Binder variants against ribosomal protein bS16

The target was small ribosomal subunit protein bS16: MIKLRLKRFGKKRAACYRIVAINSRDRRDGRPLEELGFYDPIKDETRLKVDAIVKRLKDGAQPSDTVRRILEKANVFEQVKA

The starting design was a 69-residue minibinder: MTKIKGDYLIIQTPIGNIFTIKRRSLEGLRRVLSRLERELRDPSGAKAIEMRRIFRTVKSYIKEVERHQ

All structures and all effects of substitutions were predicted by computation, not measured.

The first variant, Y8->I + T20->V in the binder, was computed to be unfavorable relative to the start. Y8, on strand 2, had hydrogen-bonded to target D44 and rested against target K73, while T20, on strand 3, had hydrogen-bonded to target T46. Both substitutions removed a hydroxyl, and one also an aromatic ring, but with no reliable model of the complex the cause stayed uncertain.

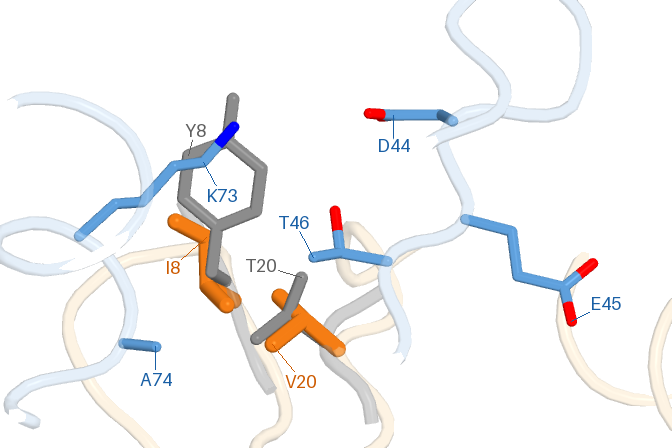
Y8->I + T20->V near target D44, T46 and K73, with old side chains gray, new ones orange and target residues blue. These views use one predicted model apiece and draw its polar contacts as dashes; only those that persist from model to model count as bonds in the text.

G16->M + F19->E, both on strand 3, also came out unfavorable. G16 had paired its backbone with target V50, and F19 had lain against target R47. The variant could not be placed with confidence. Methionine may have crowded the strand pairing, or glutamate, despite its complementary charge, may have replaced the ring poorly.

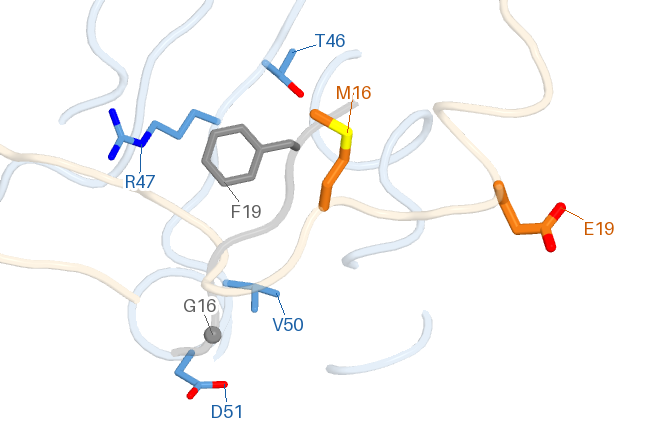
G16->M + F19->E laid onto the earlier pose, near target R47 and V50.

The prediction for F19->H + T20->S was unfavorable, with no dependable binding arrangement. Histidine offered target R47 a smaller, more polar ring, and serine lacked the methyl group of T20, a residue that had touched target A74. Less nonpolar surface on strand 3 was a plausible cause.

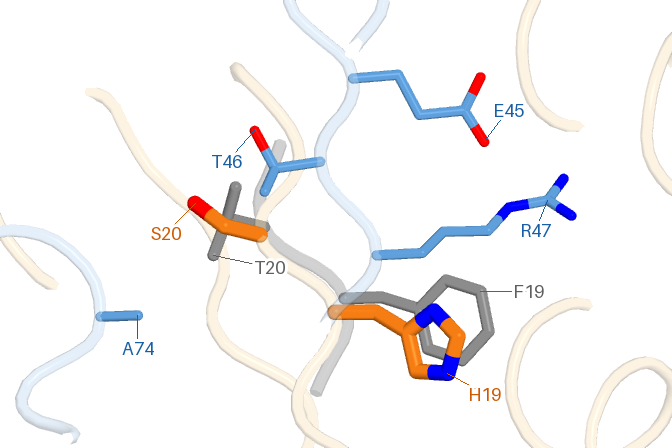
F19->H + T20->S beside target T46, R47 and A74.

F19->E + I21->T was likewise computed to be unfavorable, so the start remained the best design so far. These strand 3 side chains had leaned on target R47 and E45, respectively, and their polar replacements gave no trustworthy complex. Charged residues have hydrocarbon stems, which the original pair may have covered better.

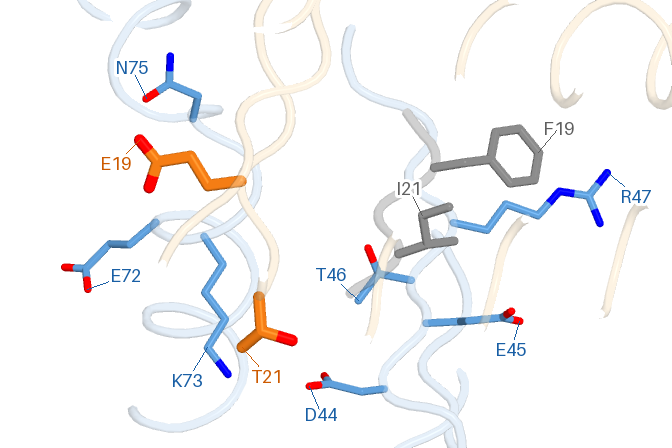
F19->E + I21->T laid onto the earlier pose, near target E45 and R47.

K22->P + G28->S was computed to be favorable and became the best design so far. At position 22 on strand 3, lysine had only grazed target D44, whereas proline settled against it. Position 28, on helix 1, made no lasting target contact in either form, and binder T20 lost a hydrogen bond to the backbone of target T46. Proline's closer fit may have helped, though neither substitution was tested alone.

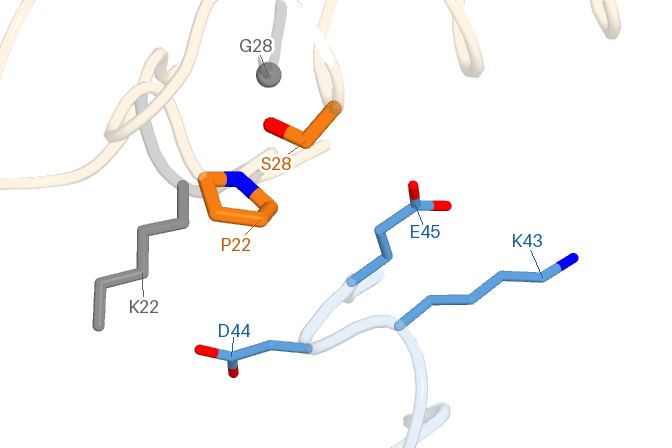
K22->P + G28->S with target K43, D44 and E45.

On that new background, K3->I + R24->D proved unfavorable in the prediction. K3, on strand 1, had merely brushed target N75, but R24, in a loop, had formed a salt bridge with target D44. No reliable complex emerged, possibly because aspartate turned that attraction into repulsion.

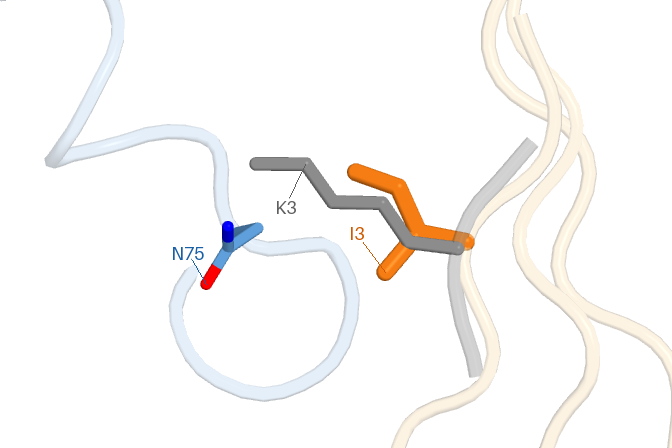
K3->I beside target N75.

I10->D + P22->Y was computed to be strongly unfavorable. I10, on strand 2, had sat against target A74, and P22 against target D44. The variant's placement was uncertain, but a carboxylate is a poor partner for alanine's methyl group, and tyrosine may have been too bulky for proline's place.

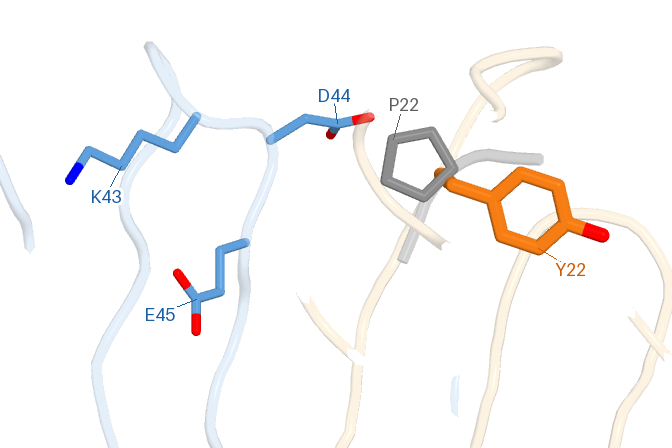
P22->Y near target K43, D44 and E45.

I10->T + Q12->R drew a strongly unfavorable prediction, again without a dependable complex. On strand 2, I10 had covered target A74 and Q12 had hydrogen-bonded to target Q79. Threonine offered less nonpolar surface, and the longer, charged arginine may have fitted the amide's site badly.

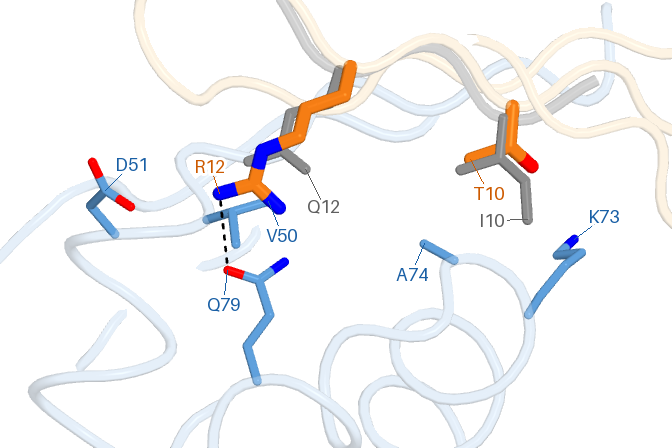
I10->T + Q12->R near target V50, A74 and Q79.

I18->L + P22->N was computed to be strongly favorable, and both substitutions were carried forward. On strand 3, L18 kept the backbone hydrogen bond to target L48 and nestled against target L48 and V50, where isoleucine in the preceding best design had packed only against V50. Leucine branches farther from the backbone, which may have suited this nonpolar patch. N22 hardly reached target D44. Elsewhere, binder K5 gained a hydrogen bond to the backbone of target K73, binder Q12 met target V50, and binder S28 hydrogen-bonded to target E45. Binder R35 lost both its salt bridge to target E45 and its closeness to the like-charged target K43, so the benefit may have come from a broader resettling.

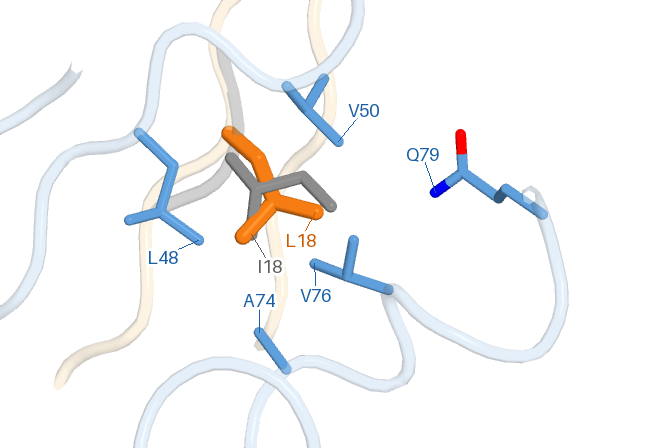
I18->L among target L48, V50 and A74.

Against this new best design so far, Q12->E + R35->Q was strongly unfavorable in the prediction. E12 still hydrogen-bonded to target Q79 but no longer lay against target V50. On helix 1, Q35 removed a positive charge near target R47 and scarcely touched it. Any relief of repulsion was apparently outweighed, perhaps by the cost of a charge beside a nonpolar patch.

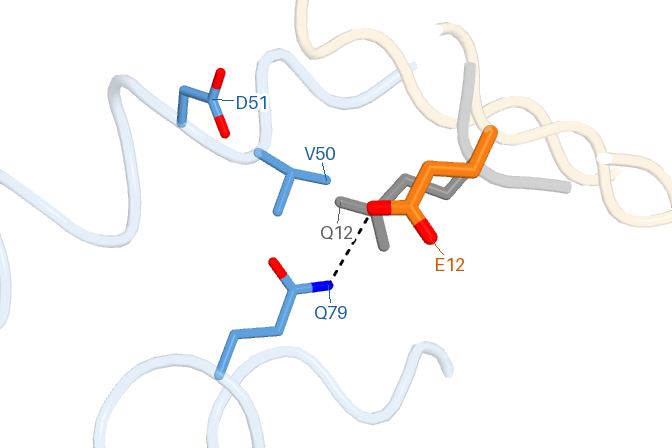
Q12->E near target V50, D51 and Q79.

K5->R + R31->P was computed to be strongly unfavorable and yielded no credible placement. K5, on strand 1, had hydrogen-bonded to target N75 and the backbones of target E72 and K73. R31 had formed a salt bridge with target E45. Proline removed that charge and may have distorted helix 1, while arginine may not have matched lysine's geometry.

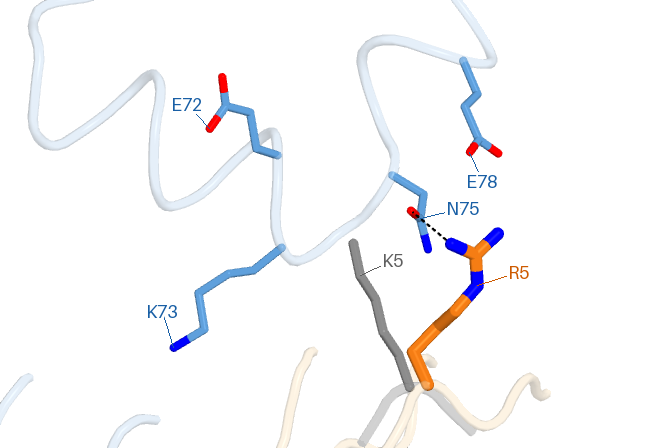
K5->R near target E72, K73 and N75.

K5->R + Y8->F also came out strongly unfavorable. R5 only skimmed target K73 and N75, making none of lysine's hydrogen bonds. F8 stayed against target D44 but lost the hydrogen bond to it and the contact with target K73. A new salt bridge between binder E27 and target K43 apparently could not make up for these losses.

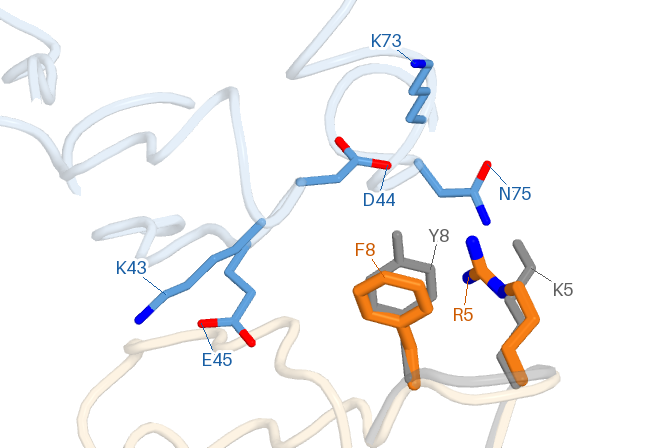
K5->R + Y8->F near target D44, K73 and N75, with the old binder laid onto the new pose.

For L18->M + F19->Y, the computed effect was strongly unfavorable. M18 kept the backbone pairing, but its side chain traded target L48 for target A74, while Y19 still lay on target R47. Hydrogen bonds from binder K5 to target K73 and from binder S28 to target E45 disappeared, although other polar contacts formed. Flexible methionine may have filled the patch less well than leucine.

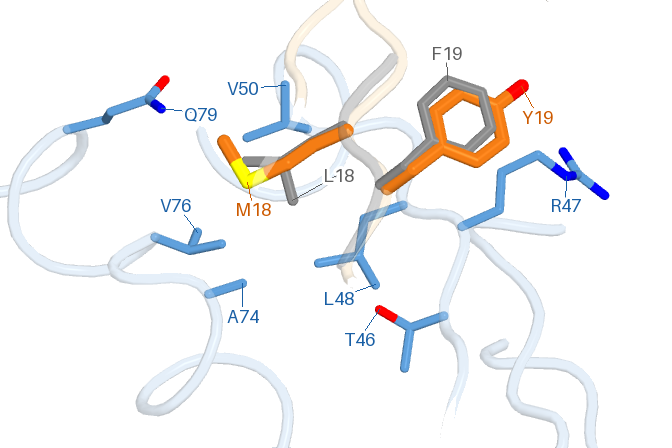
L18->M + F19->Y near target R47, L48, V50 and A74.

I10->R + R35->M was computed to be strongly unfavorable. R10 exchanged nonpolar contact with target A74 for a hydrogen bond to its backbone, and M35 rested on target R47. Despite new polar contacts elsewhere, binder K5 lost hydrogen bonds to target E72 and N75, and binder Y8 its bond to target D44. The long arginine may have disturbed these neighbors.

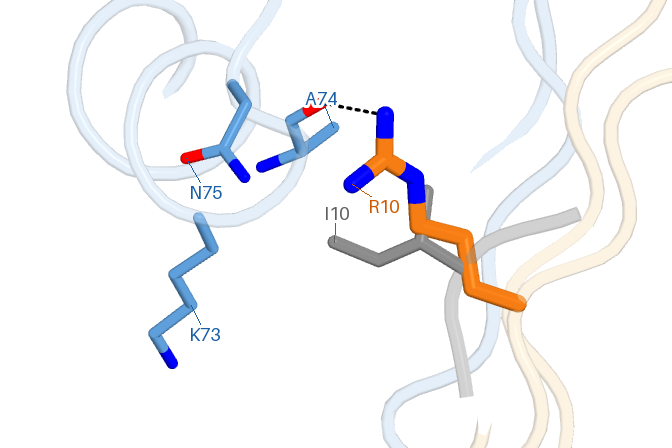
I10->R beside target K73, A74 and N75.

T20->V + F55->I gave a favorable prediction and became the best design so far. V20 preserved the backbone pairing with target T46 and added packing against target T46, K73 and A74, while binder Y8 gained a hydrogen bond to target K73. Position 55, on helix 2, had no persistent target contact but could have acted through the fold. A methyl in place of threonine's hydroxyl plausibly suited this site, which suggested that the first variant had suffered from losing Y8, although the backgrounds differed.

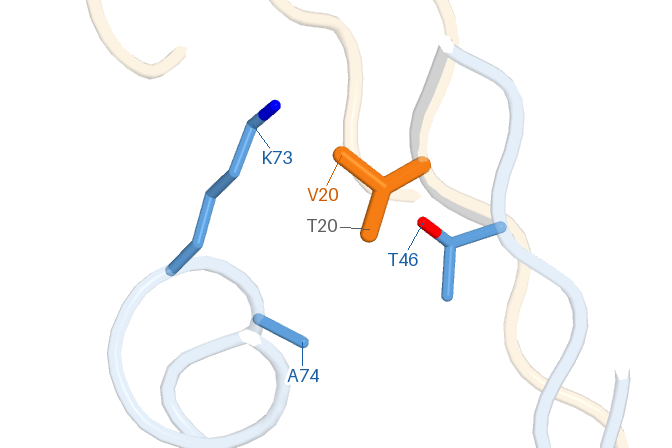
T20->V among target T46, K73 and A74.

With Y8->F + I10->F, the prediction was strongly unfavorable. F8 still rested on target D44 but, lacking the hydroxyl, hydrogen-bonded to neither it nor target K73. F10 remained against target A74, yet binder K5 lost its bonds to the backbones of target E72 and K73. The missing hydroxyl probably mattered, and the added bulk at position 10 may have displaced the lysine.

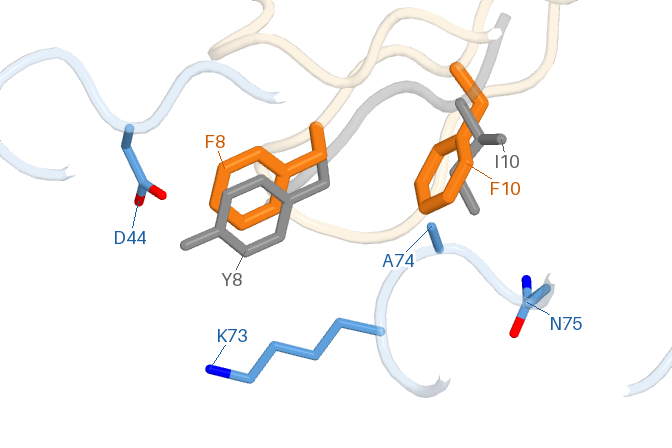
Y8->F + I10->F near target D44, K73 and A74.

Q12->E + V20->T was computed to be unfavorable. E12 retained the contacts with target V50 and Q79 but brought a negative charge close to target D51. T20 made a side-chain hydrogen bond to target T46 while giving up packing against it and target K73. Repulsion and poorer packing could each have contributed.

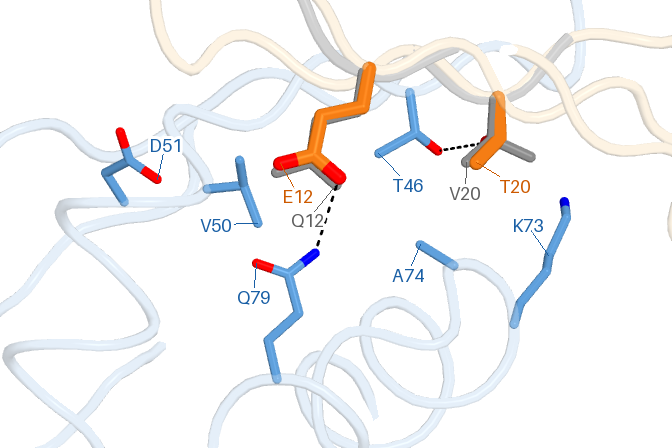
Q12->E + V20->T near target T46, D51, K73 and Q79.

K5->I + L18->I came out strongly unfavorable. I5, with no amino group on its side chain, lost all of lysine's hydrogen bonds and only brushed target K73. I18 kept the same partners as leucine, but binder I10 came away from target A74 and binder Q12 from target V50. Losing lysine was the more visible explanation, though the different branching at position 18 may also have loosened the packing nearby.

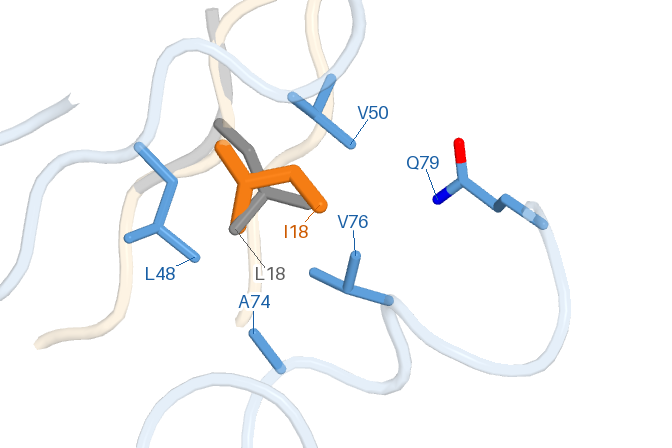
L18->I among target L48, V50 and A74.

The best design overall carried I18->L + T20->V + K22->N + G28->S + F55->I and was computed to be far more favorable than the start: MTKIKGDYLIIQTPIGNLFVINRRSLESLRRVLSRLERELRDPSGAKAIEMRRIIRTVKSYIKEVERHQ

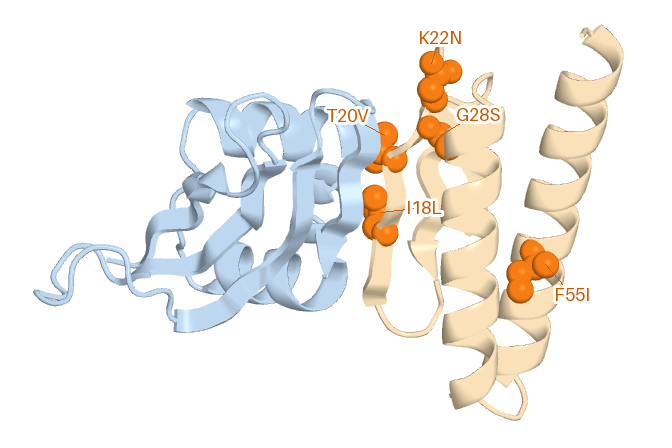
The final complex, with the target pale blue, the binder pale orange and side chains that differ from the start as orange spheres.

The predictions favored a binder whose strand 3 paired, through the backbones of G16, L18 and V20, with target V50, L48 and T46. Around that pairing they favored nonpolar side chains of the appropriate shape: leucine at 18 against target L48 and V50, phenylalanine at 19 along target R47, valine at 20 among target T46, K73 and A74, and isoleucine at 10 over target A74. The preferred polar residues were lysine at 5 for target E72, K73 and N75, tyrosine at 8 for target D44 and K73, uncharged glutamine at 12 for target Q79, and serine at 28 with arginine at 31 for target E45. The predictions argued against replacing binder K5, removing the hydroxyl of Y8, placing a charge at binder positions 10, 12 or 19, adding bulk at 10 or 16, bringing an acid near target D44 or D51, and putting proline in helix 1. Because the substitutions came in pairs, each preference at a single position remained an inference.